The target was glutaredoxin from Melvirus.

Target sequence: MIIYTSITCKPCKELKEQLKGYDVQPEYVTLPNPEVDHAALGIRTVPTMIHGNYFRSGYDNIIGYIQENYEEV

Starting nanobody, numbered sequentially along the chain: QVQLVESGGGLVQTGDSLRLSCAASGRIDDDYVMGWFRQAPGKERELVAAIGLRDGSTYYADFAKGRFTISRDNAKNMLYLRMSSLKPEDTAVYYCAAGGENYVVDDEDGYDYWGQGTQVTVSS

Folding the sequences together gives this model.
């Protein structure tokens, strides 16, 4: 699971804190990043989650996905 | 409704310092990002620096790191860009912008408000 963030994104920081309460270990990638063509990935907003074939954009959509697929710790 | 007005541009020499100012009219919420963009003749407009208004987080383009400093005075509703060690390649129109914190910081489409720009010319 990769979660794309931006350094000036408050919802991204809140999401990172919230996900500490779940049994998930996301890789966080800060944008812009010279190694990542975020436009080619279809990423327009942050936070955005990519997990296999699943694409979730926005805090609420990502939390909803996490709550359906992972346990609270 | 927010209006942004840049000032402080001008003609300077290589190695000089310059401070750009952006006055915002109207209220900008704390969940906004403010930034400076620049456009040199014949080039695409590019992000220089940005600051998140909620927590003061900053971003700098590689060419700006170590030479430029973005800052904000919340009480005066002002955004600043202090530029030092200026080079001829810094010659551009500099724009102040404000937009949502949920966009990638260098994505112009995420910025709702733009100033008219101020010219900076750095002679050799």

All structures here were computed, and every statement about binding rests on a prediction rather than a measurement.

## Trial 1: Y59E/V104W

We began with two changes to the nanobody. Y59, in CDR2, rested against the target's I7 and P32, and V104, in CDR3, against its L31 and H38. The variant scored far below the starting design, which we kept. The model could not place it reliably. A charge beside nonpolar residues or an oversized ring could each have been responsible.

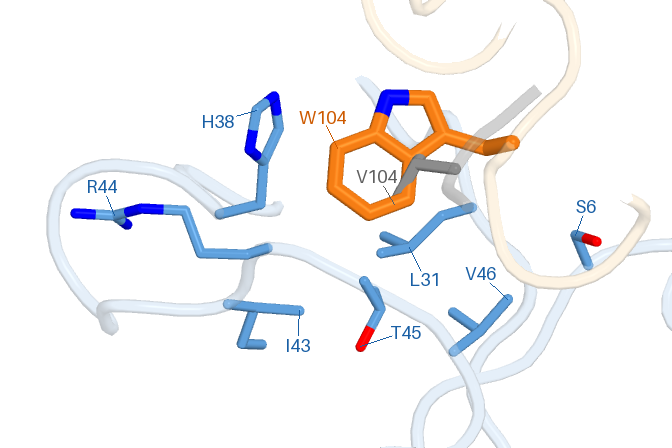
V104W near the target's L31 and H38, with the old side chain gray, the new one orange and target residues blue. Here and below, any dashes link polar atoms that lie close in one sampled model; the text follows the consensus of the predictions, so the two can differ.

## Trial 2: G52A/E101D

In CDR2, G52 just grazed the target's T8. In CDR3, E101 lay against the target's K10 and P11 and hydrogen-bonded to the K10 backbone. The pair brought a large predicted gain and was carried forward.

A52 now sat against T8, while D101 kept the hydrogen bond but gave up the packing. The binder's V105 also gained contact with T8 and a backbone hydrogen bond to the target's S6. A snugger fit around T8 may explain the gain, though neither change can be credited alone.

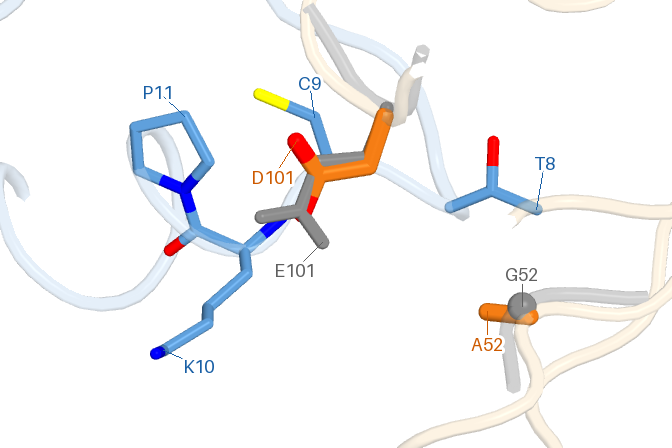
G52A and E101D with the target's T8, C9, K10 and P11.

## Trial 3: G99I

G99, in CDR3, had no lasting contact with the target. Isoleucine there was predicted to be neutral, and we kept glycine.

I99 made no steady contact either, but its neighbors shifted. The binder's V104, D106 and D107 gained polar interactions with the target's R44 or H38, while D101 and V105 lost hydrogen bonds and Y59 left the target's I7. These effects may have cancelled.

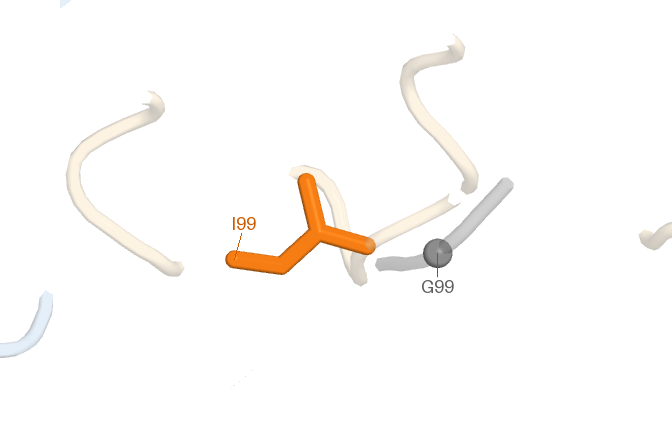
G99I, with no target residue near enough to draw.

## Trial 4: E108P

E108, further along CDR3, also lay off the interface. With proline, the design scored level with the best design so far, which stayed in place. P108 did not engage the target, suggesting that neither charge nor flexibility mattered much here.

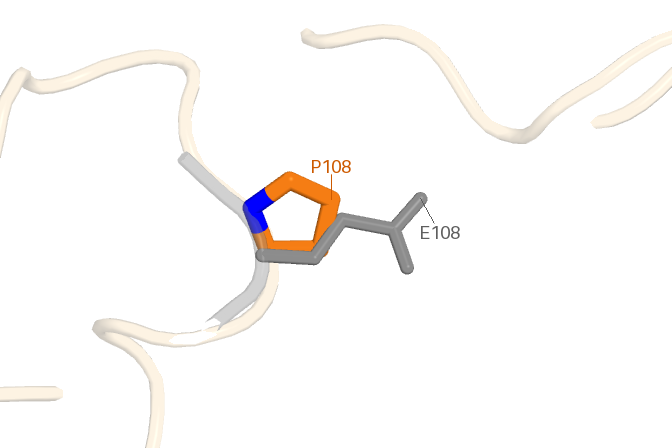
E108P, with no target residue close enough to show.

## Trial 5: D106G

The CDR3 residue D106 leaned on the target's P32. Replacing it with glycine was computed to be strongly favorable, and this became the best design so far.

G106 had no steady contact, but the binder's D107 gained a hydrogen bond to the target's H38, while D101 lost its bond to the target's K10. Glycine may have let the loop settle, or removed a carboxylate poorly suited to a nonpolar proline ring.

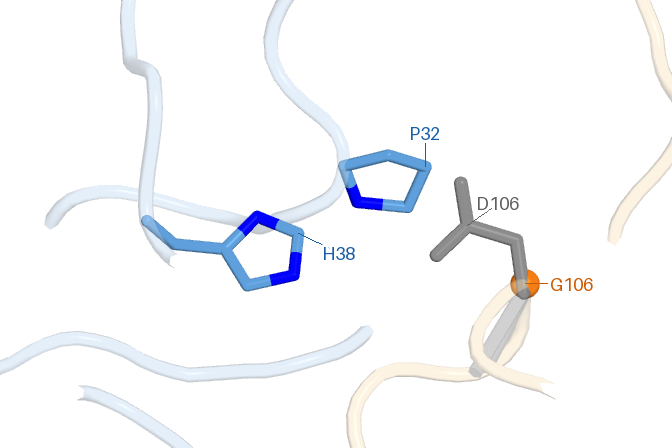
D106G beside the target's P32 and H38.

## Trial 6: D101A/D107N

Both changes removed a negative charge from CDR3. D101 only brushed the target's T8 through P11 and V46, while D107 lay against its H38 and hydrogen-bonded to it. The pair was predicted to be strongly deleterious and was dropped. No dependable binding arrangement emerged. Charge near the target's K10 or H38 may have mattered, but the two changes could not be separated.

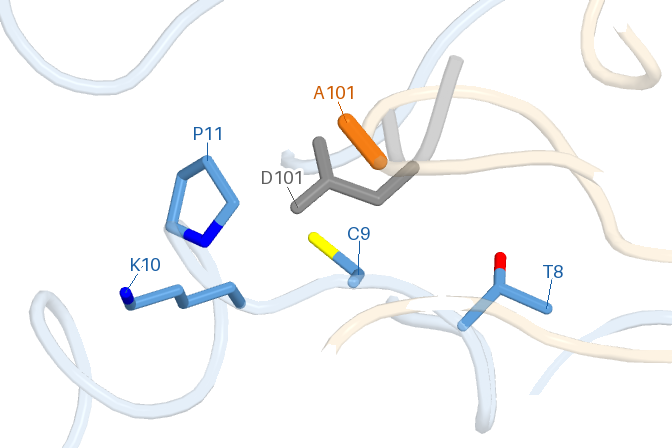
D101A near the target's T8, C9, K10 and P11.

## Trial 7: V105L

V105, in CDR3, touched the target's T8 and made a backbone hydrogen bond to its S6. By the model, the leucine variant was much less likely to bind, so valine stayed.

L105 lost both interactions and met the target's P32 instead. The binder's V104 lost P32 and Y59 lost the target's I7, although D101 gained contacts with the target's C9 and K10. The longer side chain probably pushed the loop out of position.

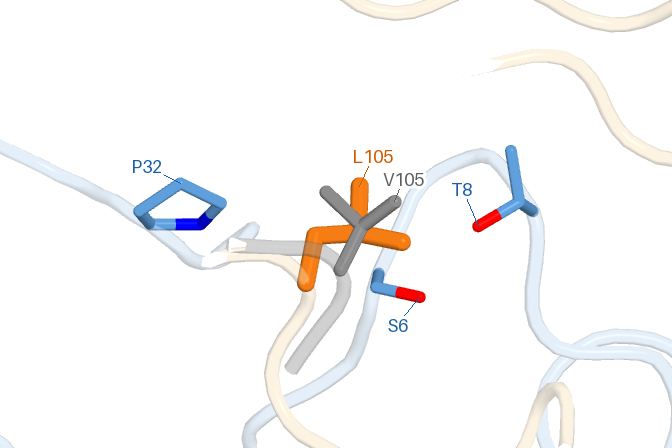
V105L among the target's S6, T8 and P32.

## Trial 8: Y103D

Y103, in CDR3, lay against the target's T45. Aspartate produced a large predicted loss, and we discarded it. The model found no convincing placement for this variant. The broad ring likely supplied packing that a short, charged group could not replace, even with the target's R44 nearby.

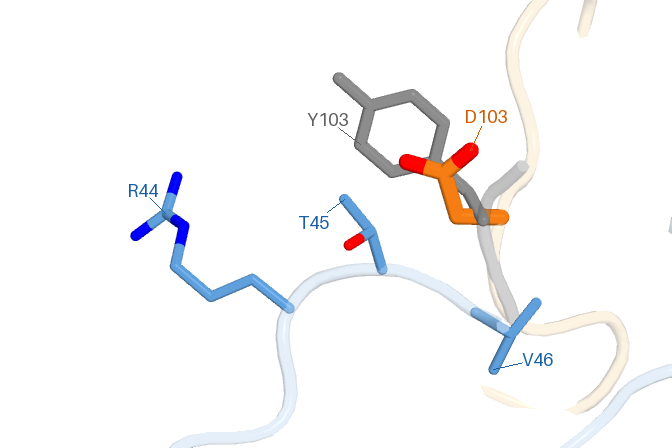
Y103D with the target's R44, T45 and V46.

## Trial 9: D101Y

Next, D101, with its glancing contacts around the target's C9 and K10, became tyrosine. This scored far below the best design so far and was set aside. Y101 did settle against the target's K10 and P11, so added contact was not enough. Losing the acid near that lysine, or adding bulk, may have been the cost.

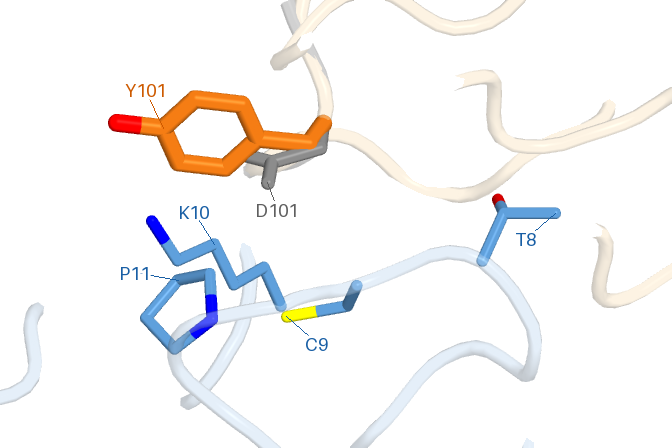
D101Y beside the target's T8, C9, K10 and P11.

## Trial 10: V104S

The binder's V104 now nestled among the target's L31, P32 and H38. Serine was computed to be highly unfavorable and was not kept. The position of the nanobody became uncertain, plausibly because a small hydroxyl could not cover this largely nonpolar patch. Tryptophan had also fared badly here, though alongside another change.

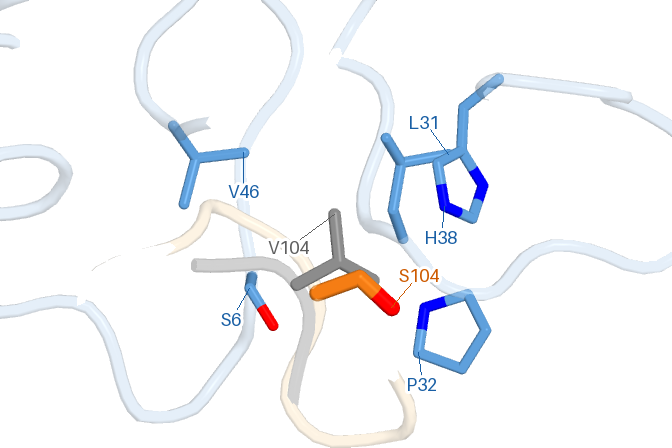
V104S laid onto the earlier design's pose, near the target's L31, P32 and H38.

## Trial 11: S57R/V105A

S57, in CDR2, hydrogen-bonded to the target's K13, and the binder's V105 engaged the target's S6 and T8. Together the changes were predicted to be deleterious, and neither was retained.

R57 touched T8 and bonded to the backbone of the target's I7, but brought a positive charge close to K13. A105 kept the S6 bond and lost T8. Repulsion, lost packing or both could account for the result.

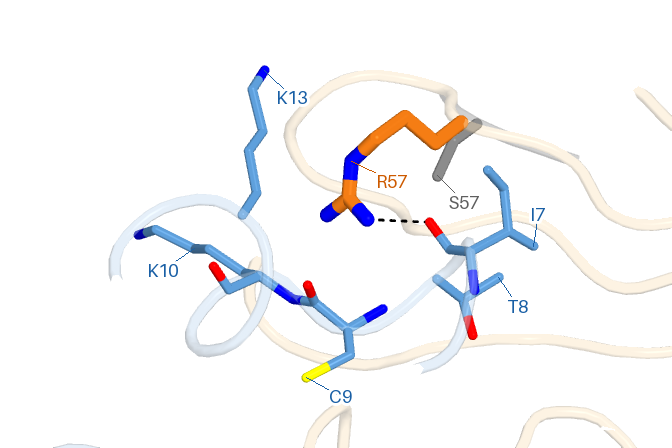
S57R near the target's I7, T8 and K13.

## Trial 12: N102K

N102, in CDR3, paired with the target's V46 through a hydrogen bond between their backbones. Lysine gave a predicted loss, so asparagine remained. The backbone bond survived, and the binder's D101 even regained its bond to the target's K10. The contacts did not explain the loss.

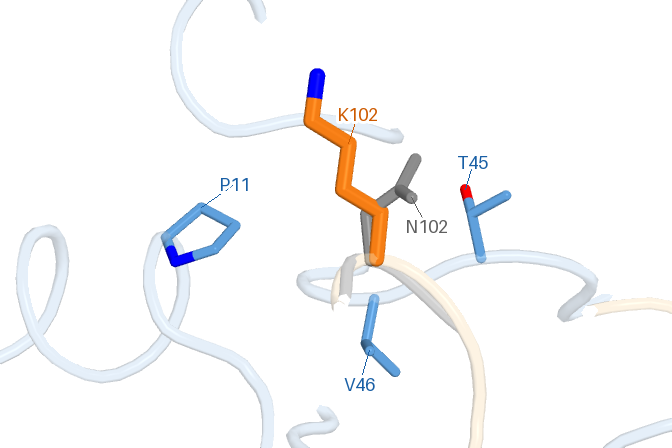
N102K with the target's P11, T45 and V46.

## Trial 13: V105I

We returned to the binder's V105, beside the target's S6 and T8, with isoleucine. The variant was far less likely to bind, by the model, and was dropped.

I105 touched T8 and the target's P32 but lost the S6 bond, and the binder's V104 lost P32. Polar links gained by the binder's D101 and D109, to the target's K10 and R44, did not compensate. As with leucine, one extra carbon seemed too much.

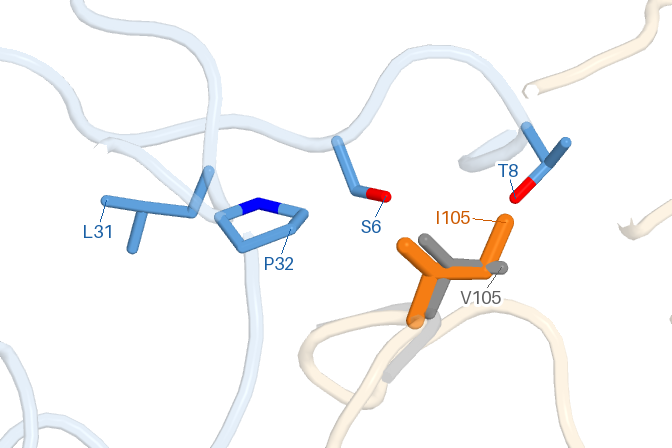
V105I among the target's S6, T8, L31 and P32.

## Trial 14: A52Y

A52, in CDR2, held its methyl against the target's T8. Tyrosine was computed to be very unfavorable, and we kept alanine. Y52 still touched T8 and also reached the target's K10, but the ring probably crowded a space suited to a small residue.

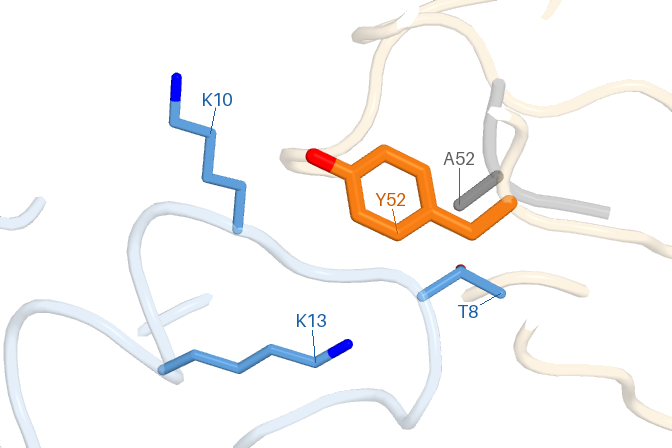
A52Y near the target's T8, K10 and K13.

## Trial 15: N102Q

Here the binder's N102, backbone-bonded to the target's V46, was lengthened to glutamine. It scored below the best design so far and was not adopted. As with lysine, the V46 bond persisted and the binder's D101 bonded to the target's K10. Since both longer residues lost ground, asparagine may simply have suited the local shape better.

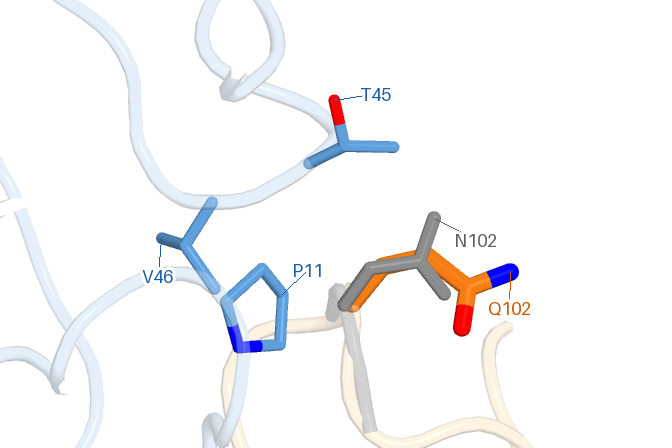
N102Q with the target's P11, T45 and V46.

## Trial 16: R54S

R54, in CDR2, pressed against the target's K10, placing positive charges close together. Serine was predicted to be beneficial and was kept. S54 scarcely reached K10, so relief from repulsion likely outweighed the lost packing.

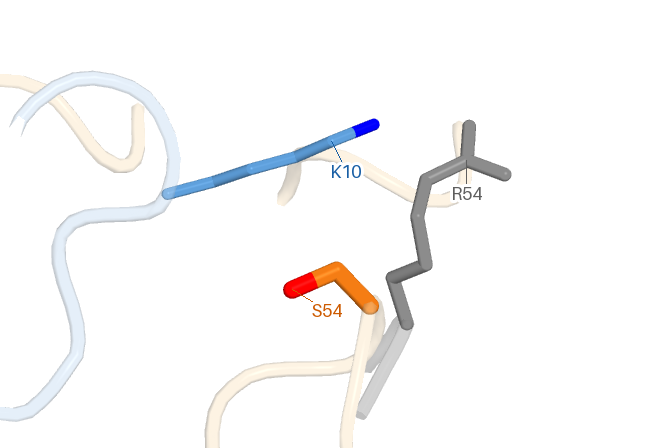
R54S beside the target's K10.

## What the predictions favor

The best design overall carried G52A/R54S/E101D/D106G. It scored far above the start, with a confidently modelled interface.

Final sequence: QVQLVESGGGLVQTGDSLRLSCAASGRIDDDYVMGWFRQAPGKERELVAAIALSDGSTYYADFAKGRFTISRDNAKNMLYLRMSSLKPEDTAVYYCAAGGDNYVVGDEDGYDYWGQGTQVTVSS

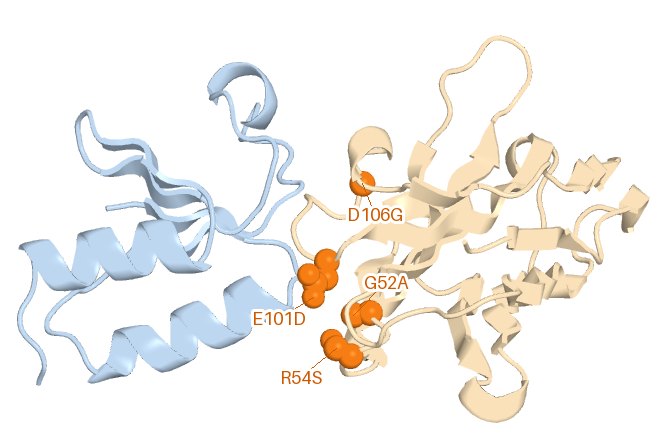
The final complex, with the target pale blue, the binder pale orange and side chains that differ from the start as orange spheres.

The predictions favor a close fit along the target's loops, carried largely by CDR3. That meant an aromatic binder residue at 103 against the target's T45, a compact nonpolar one at 104 against its L31, P32 and H38, and valine at 105 beside its S6 and T8. Asparagine was preferred at 102, where the backbone paired with the target's V46. Glycine suited 106, and the favored designs kept aspartates at 101 and 107, the latter bonded to the target's H38.

Elsewhere, the binder's V33 and a small residue at 52 met the target's T8, Y59 covered its I7 and P32, and D55 and S57 offered a salt bridge and a hydrogen bond to its K13. Several of these were never changed alone, so their individual importance remained uncertain.

The predictions argue against extra bulk at binder positions 52, 101, 102 and 105, small polar residues at 103 and 104, and positive charge facing the target's K10 and possibly K13. Fit and charge appeared to matter more than simply adding contacts.